Researcher: The target is a bacterial acyl carrier protein, with this sequence: MTDLKNELRSLIVEALRLNQPPESIPENNLTATLGLDSINSLELLILVEDHFKIRINDEDLSVALVDSLDVLSNYITGKLLLPSQDSGEAEVGAII

The starting binder is a nanobody: QVQLQESGGGLVQAGGSLRLSCAASGSDVSKAWMTWYRQAPGKQREWVATMFIDGKTVYASSVEGRFTLSRDNAKNTVYLQMNSLKPEDTAVYYCNLARGFTEYWGQGTQVTVSS

Backbone model:
């Protein structure tokens, strides 16, 4: 278990306006367990973008991304470790 | 119409190996999120492994190091190589294809691991 998953649990509670503690949020099967639909999943992902200062690619807006904290945390970690292609327009020769 | 066909399940002794296949039609596996789930009798469906669109893979802790997810774009097929199988891996395995918030499911393939 990582601090990242605990942060995600807190964001889920906030995004869905749940009346339960973050530690009660399961690691997997989130769409069925929490009743995620396309609308509240996008609201959650917007909060994730704001909190972690990352850009989630349009093609990555997927039920698979929100169903598992393992998947979501792996995705976020990947964005934090690698320069974003979607954020940088002039990669060749660019000094950032 | 998107269709997924799982195959490769069966009966195997503990410690053995199986390779599951999920052949897709009607959608390109290289442009979708591909996930394997499994469900044992009387239990909730369990996430097993996911392949991102870019081919990166993530595994449930219960299978990491033993299962490998791969993709053959020319055959429009994903594979789940399952090694060092244990009786607790016994389940129906389902392939899932997701594009945005639309998902498609296969019919499942039975994996039974005898002790």
């Amino acid at each position: 278990m990582t601090d990242l998953k605990n942060e995600l649990r807190s964001l889920i509670v906030e995004a869905l306006r749940l009346n339960q503690p973050p530690e009660s949020i399961p690691e997997n099967n989130l769409t069925a367990t929490l009743g995620l639909d396309s609308i509240n999943s996008l609201e959650l992902l917007i909060l994730v973008e704001d909190h972690f200062k990352i850009r989630i690619n349009d093609e990555d807006l997927s039920v698979a991304l929100v169903d598992s904290l393992d998947v979501l945390s792996n995705y976020i970690t990947g964005k934090l470790l690698l320069p974003s292609q979607d954020s940088g327009e002039a990669e060749v020769g660019a000094i950032i | 119409q998107v269709q997924l066909q799982e195959s490769g399940g069966g009966l195997v002794q503990a410690g053995g190996s199986l390779r599951l296949s999920c052949a897709a039609s009607g959608s390109d596996v290289s442009k979708a999120w591909m996930t394997w789930y499994r469900q044992a009798p009387g239990k909730q469906r369990e996430w097993v492994a996911t392949m991102f669109i870019d081919g990166k893979t993530v595994y449930a802790s219960s299978v990491e190091g033993r299962f490998t997810l791969s993709r053959d774009n020319a055959k429009n097929t994903v594979y789940l190589q399952m090694n060092s199988l244990k009786p607790e891996d016994t389940a129906v395995y389902y392939c899932n294809l997701a594009r945005g918030f639309t998902e498609y499911w296969g019919q499942g393939t039975q994996v039974t691991v005898s002790s």

Where do they meet?

Modeller: On a largely helical face of the target, spanning S38 to L45 and E59 to G78, plus N28. Hydrophobic residues such as V63, A64 and V71 lie there among acidic and polar ones. All three CDRs and part of the nanobody framework take part, and numbering is sequential along each chain. Every structure and binding effect here is computed, so however believable, none is a measurement.

Researcher: Each round alters the best design so far, the incumbent. What does F52Y+V58S do in CDR2?

Modeller: It underperforms badly in silico. In the starting design, F52 lies against the target's V71, N74 and Y75, and V58 against its D70 and N74. The variant has no reliable placement. Both swaps put a hydroxyl on a nonpolar contact, which may be costly, but their effects cannot be separated.

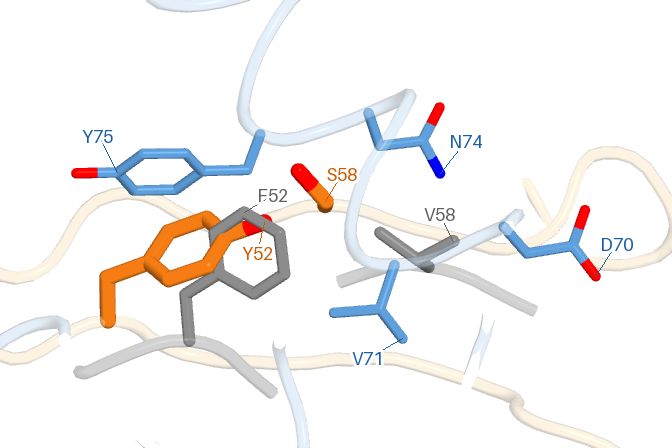
F52Y+V58S by target D70, V71, N74 and Y75, with old side chains gray, new ones orange and target residues blue. Here and below, any dashes link polar atoms that lie close in one sampled model; the discussion ignores those that don't recur across predictions.

Researcher: And F52W alone?

Modeller: Predicted affinity falls steeply, and the complex becomes uncertain. Tryptophan is still aromatic, but the space by the target's V71 and Y75 may suit only a plain phenyl ring.

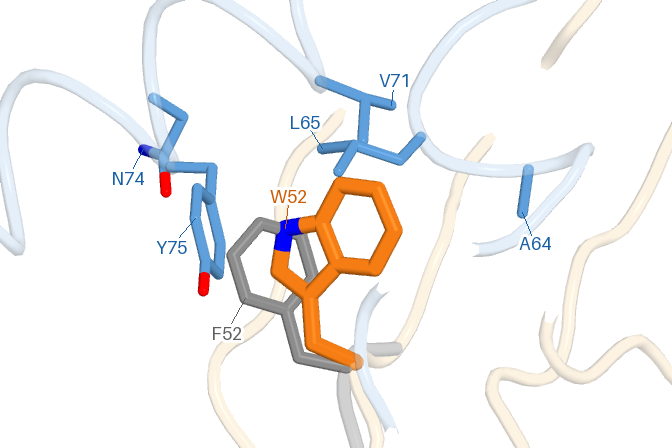
F52W laid onto the earlier pose, near target A64, L65, V71, N74 and Y75.

Researcher: What about G100W, in CDR3?

Modeller: The predicted effect is strongly negative. G100 makes a backbone-to-backbone hydrogen bond with the target's V63, whereas the variant finds no convincing pose. Having no side chain probably lets glycine bring the two backbones close, and a bulky indole would obstruct that.

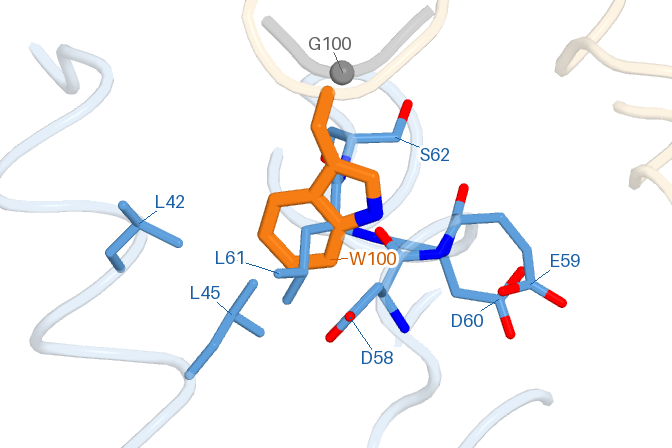
G100W laid onto the earlier pose, near target L42, L45 and D58 to S62.

Researcher: How does I53K+A98V fare?

Modeller: It scores far below the incumbent. I53 in CDR2 rests against the target's E59, and A98 in CDR3 grazes its S62, V63 and A64. Lysine near glutamate sounds attractive, but no dependable structure emerges to show a salt bridge. Valine might crowd its neighbours, though either swap could be responsible.

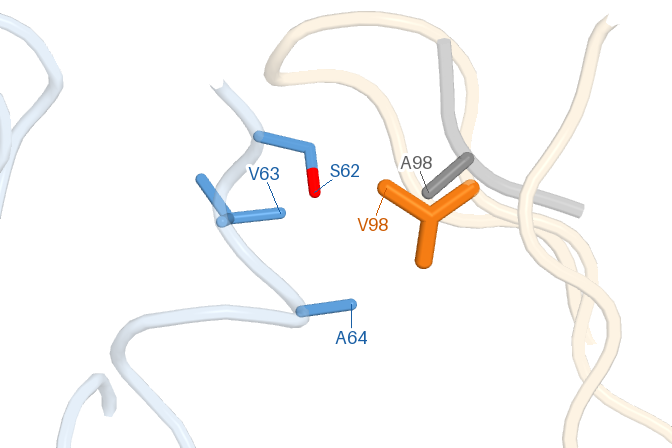
A98V beside target S62, V63 and A64.

Researcher: What happens with E103D in CDR3?

Modeller: Predicted affinity is essentially unchanged. The shorter aspartate keeps the negative charge and touches the target's V63 just as glutamate does, so length seems to matter little here. The starting design remains the incumbent.

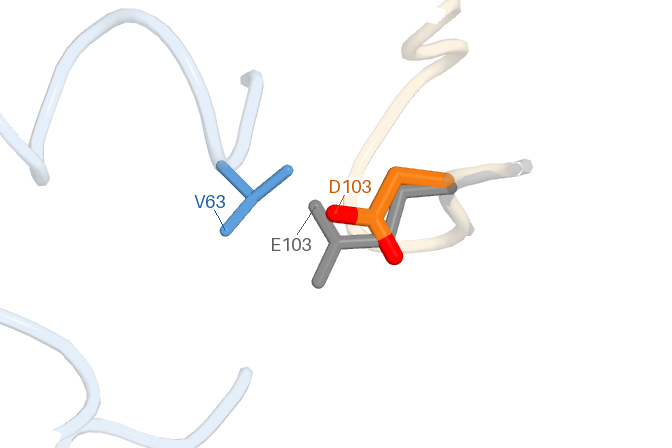
E103D beside target V63.

Researcher: And V58T?

Modeller: It is predicted to diminish binding severely. Valine's contact with the target's D70 and N74 gives way to an unresolved interface. Threonine has nearly the same shape, with a hydroxyl replacing a methyl, so I infer that nonpolar character matters even beside these polar residues.

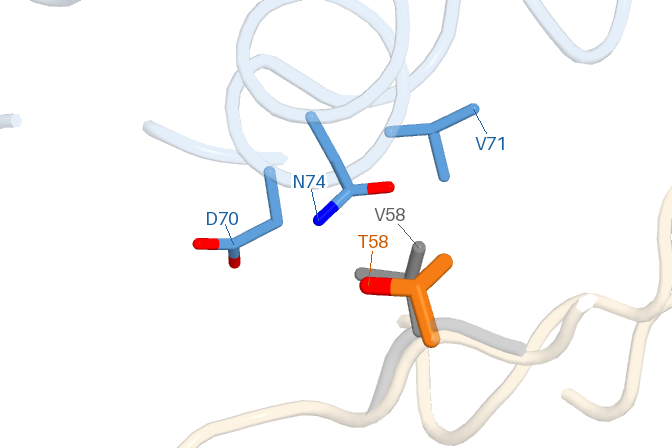
V58T near target D70, V71 and N74.

Researcher: What does V58R do?

Modeller: It too underperforms heavily in silico, with no trustworthy pose. Arginine could in principle pair with the target's D70, but a long, charged chain seems a poor substitute for compact valine.

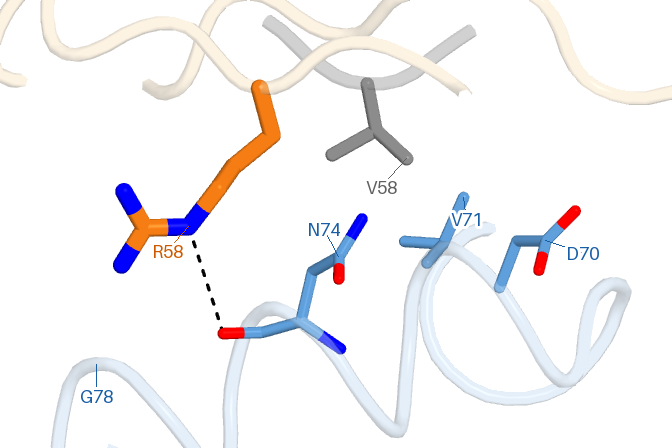
V58R near target D70, V71, N74 and G78.

Researcher: How about T35D+V58L?

Modeller: Predicted affinity falls a long way. T35 in CDR1 only brushes the target's A64, and the variant cannot be placed with confidence. Aspartate may bring an unpaired charge to a nonpolar spot, while leucine changes the size and branching beside the target's D70 and N74. Either could do harm.

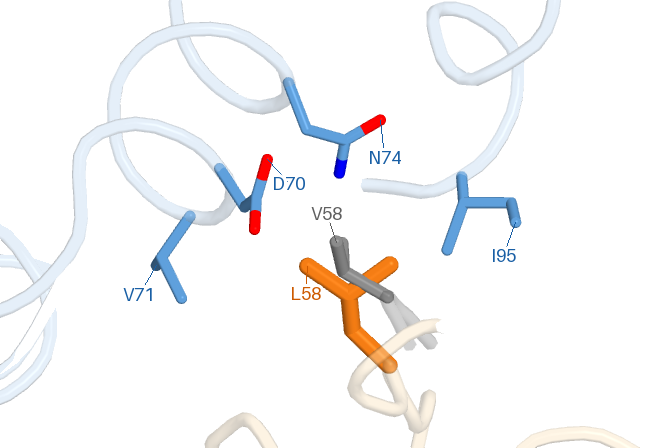
V58L near target D70, V71 and N74.

Researcher: And T50L+F101E?

Modeller: The pair scores well below the incumbent, by a large margin. T50 in CDR2 meets the target's V71, while F101 in CDR3 spreads across its S38, S41, L42, L61, S62 and V63. No credible complex remains. Glutamate would replace a broad hydrophobic contact with a charge, on an already acidic target, but leucine at 50 could also be too bulky.

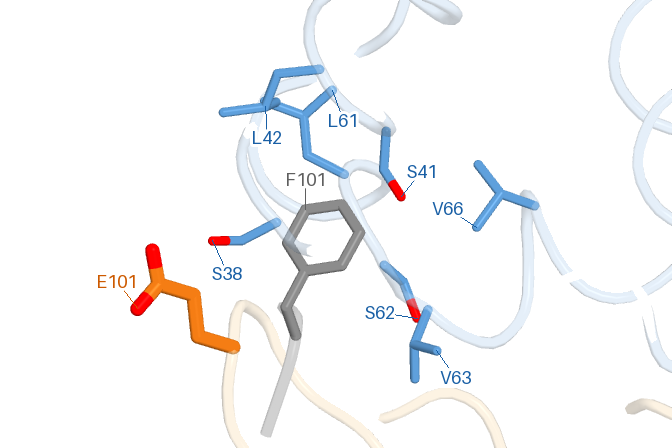
F101E laid onto the earlier pose, near target S38, S41, L42, L61, S62 and V63.

Researcher: What comes of V58F?

Modeller: The predicted effect is sharply negative, and the binder's position is again unclear. Phenylalanine is nonpolar, so that property alone appears insufficient. The spot beside the target's D70 and N74 probably limits size too.

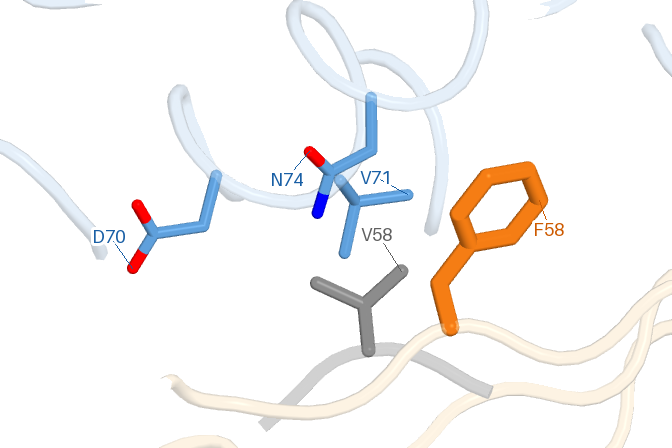
V58F near target D70, V71 and N74.

Researcher: What about F101W+E103Q in CDR3?

Modeller: That outperforms the incumbent in silico and takes its place. W101 covers the target's S38, S41, S62 and V63, though without phenylalanine's contacts to L42 and L61. Q103 still touches the target's V63, and the binder's I53 slips off E59. These contacts don't explain the gain. A broader ring may help, as may shedding a negative charge near an acidic protein, but neither swap is isolated.

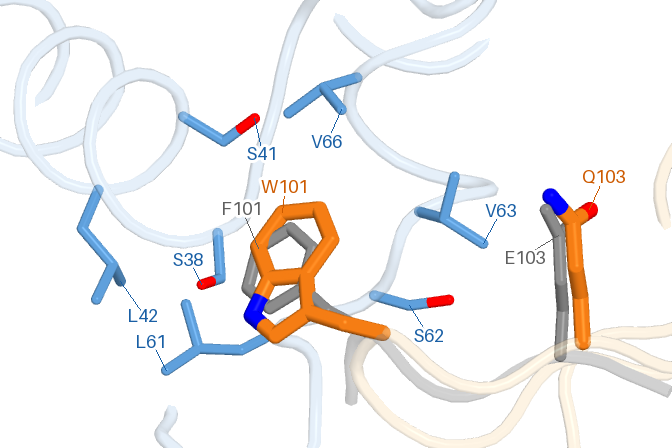
F101W+E103Q near target S38, S41, L42, L61, S62 and V63.

Researcher: With those carried forward, what does W33F do in CDR1?

Modeller: It is predicted to boost binding, and becomes the new incumbent. The smaller ring keeps the target's D60, S62 and A64 and lets go of L65. Elsewhere, the binder's I53 regains E59, its V58 trades D70 for V71, and its W47 loses S68. W101 also reaches the target's L42 and L61 in this design. My inference is that a trimmer aromatic lets the whole face settle more comfortably.

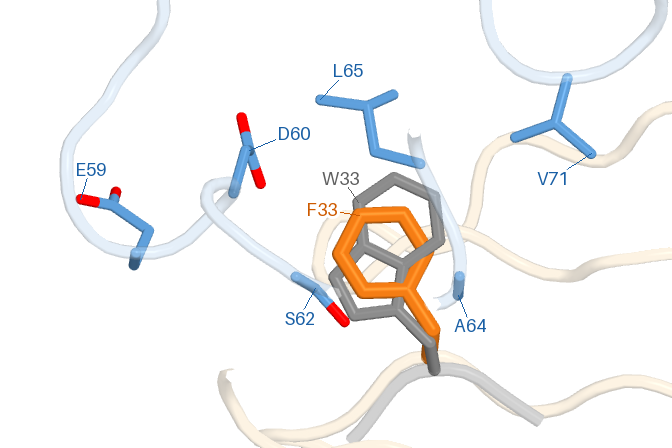
W33F near target E59, D60, S62, A64, L65 and V71.

Researcher: And F33I+W101F?

Modeller: Predicted affinity falls drastically, and the binder adopts a different pose. I33 meets the target's L18 and L34 instead of D60, S62 and A64, while F101 leaves the patch around V63 for R17, N40 and E43. Phenylalanine at 101 suits the original pose in the starting design, so losing the ring at 33 is a plausible cause, though unproven.

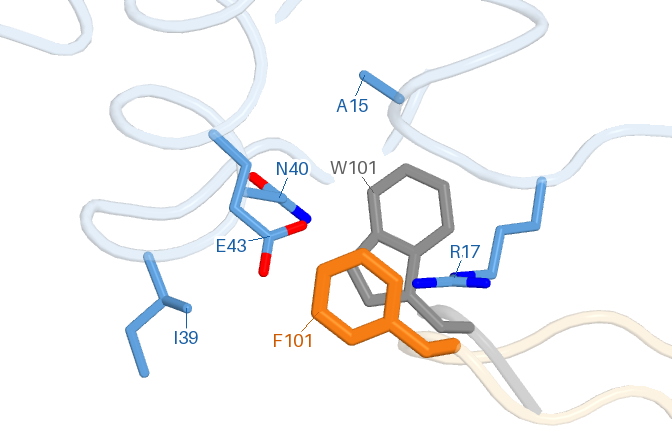
W101F with the old binder laid onto the new pose, near target A15, R17, I39, N40 and E43.

Researcher: What about I53V in CDR2?

Modeller: It scores about level with the incumbent and is not kept. Isoleucine leans on the target's E59, whereas valine only skims E59 and D60. The hydrogen bond from the binder's K56 to the target's N74 also disappears, suggesting that neither contact is decisive.

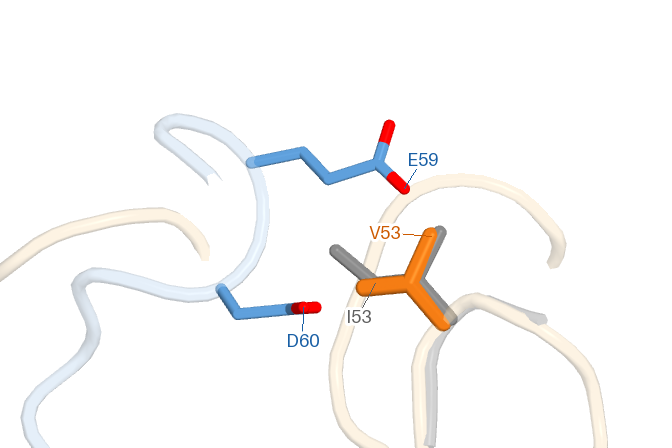
I53V beside target E59 and D60.

Researcher: And V58I?

Modeller: It is predicted to diminish binding greatly. Isoleucine touches the target's V71 and N74 just as valine does, while the binder's F33 gains L65 and its I53 loses E59. Those small shifts hardly account for the drop. Still, all the swaps at 58 fit a spot that wants something both small and nonpolar, where even an extra carbon may be too much.

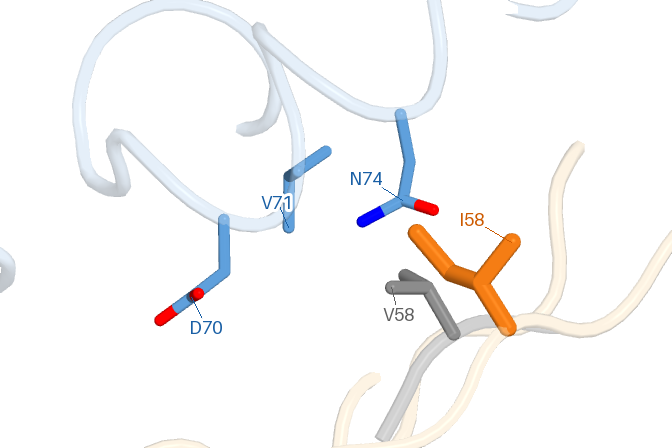
V58I near target D70, V71 and N74.

Researcher: What does A98G do in CDR3?

Modeller: It underperforms by a wide margin in silico. Alanine lightly touches the target's S62, V63 and A64, but glycine retains only a faint contact with S62. The binder's W47 regains the target's S68. The lost methyl may fill a small gap or steady the loop, so a light contact can still matter.

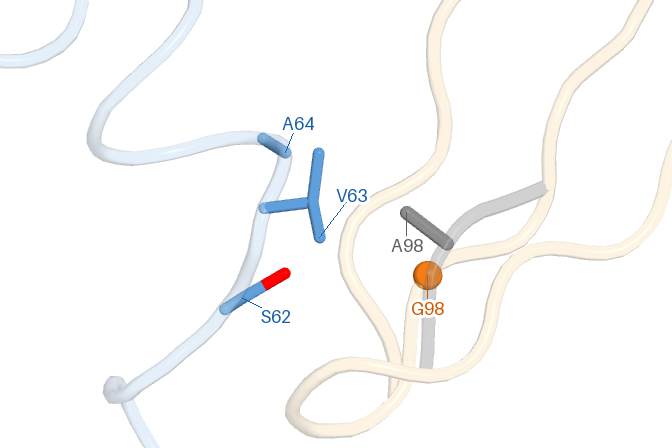
A98G beside target S62, V63 and A64.

Researcher: How does F33N+G100S fare?

Modeller: The predicted effect is heavily negative, with no well-defined complex. In the incumbent, F33 lies over the target's D60, S62 and A64, and the backbone of G100 hydrogen-bonds to its S62 and V63. Asparagine removes the ring, and serine adds a side chain where the backbones approach closely. Both are plausible liabilities, and the pairing leaves them unresolved.

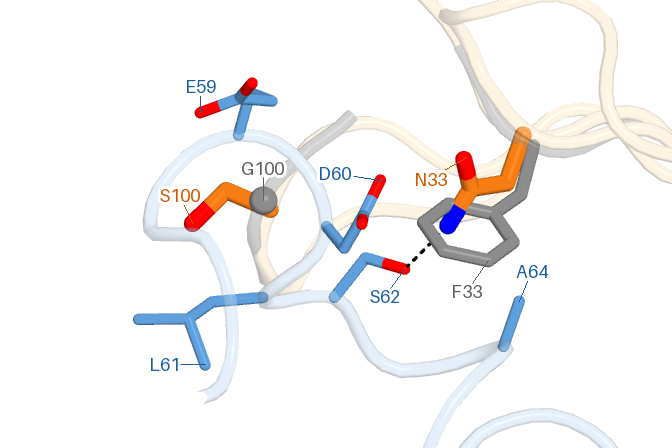
F33N+G100S near target E59, D60, L61, S62 and A64.

Researcher: Which design comes out best overall?

Modeller: The one carrying W33F+F101W+E103Q, which scores far above the start and has a confidently predicted interface. Its sequence is: QVQLQESGGGLVQAGGSLRLSCAASGSDVSKAFMTWYRQAPGKQREWVATMFIDGKTVYASSVEGRFTLSRDNAKNTVYLQMNSLKPEDTAVYYCNLARGWTQYWGQGTQVTVSS

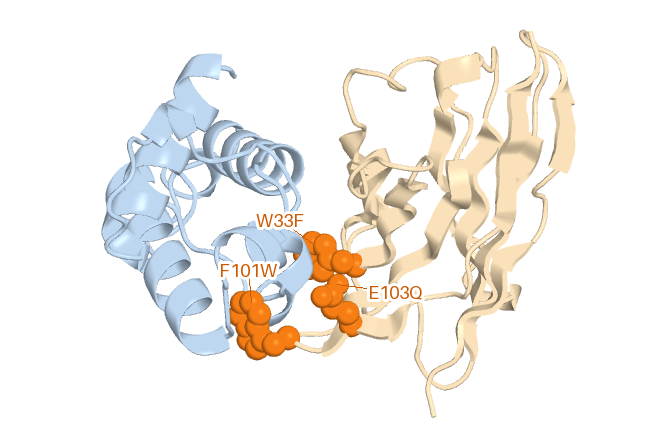
The final complex, with the target pale blue, the binder pale orange and side chains that differ from the start as orange spheres.

Researcher: So what does this target want from a binder?

Modeller: The predictions favor aromatic contacts supported by small, closely fitting residues. On the binder, that means phenylalanine at 33 over the target's D60, S62 and A64, and phenylalanine at 52 against its V71, N74 and Y75. Position 101 takes an aromatic across the target's S38, S41, L42 and L61 to V63, with tryptophan favored when accompanied by glutamine at 103.

They also favor glycine at 100 for backbone hydrogen bonds, alanine at 98 and valine at 58. In the binder's framework, Y37 hydrogen-bonds to the target's D67 and W47 lies against its N28, D70 and V71, although neither is varied. Positions 53 and 103 tolerate conservative shortening.

The things to avoid are extra bulk at 52, 58 or 100, polarity at 58, removing the methyl at 98 and, less certainly, giving up the rings at 33 or 101. An acidic neighbour on the target is not reason enough to add a positive charge.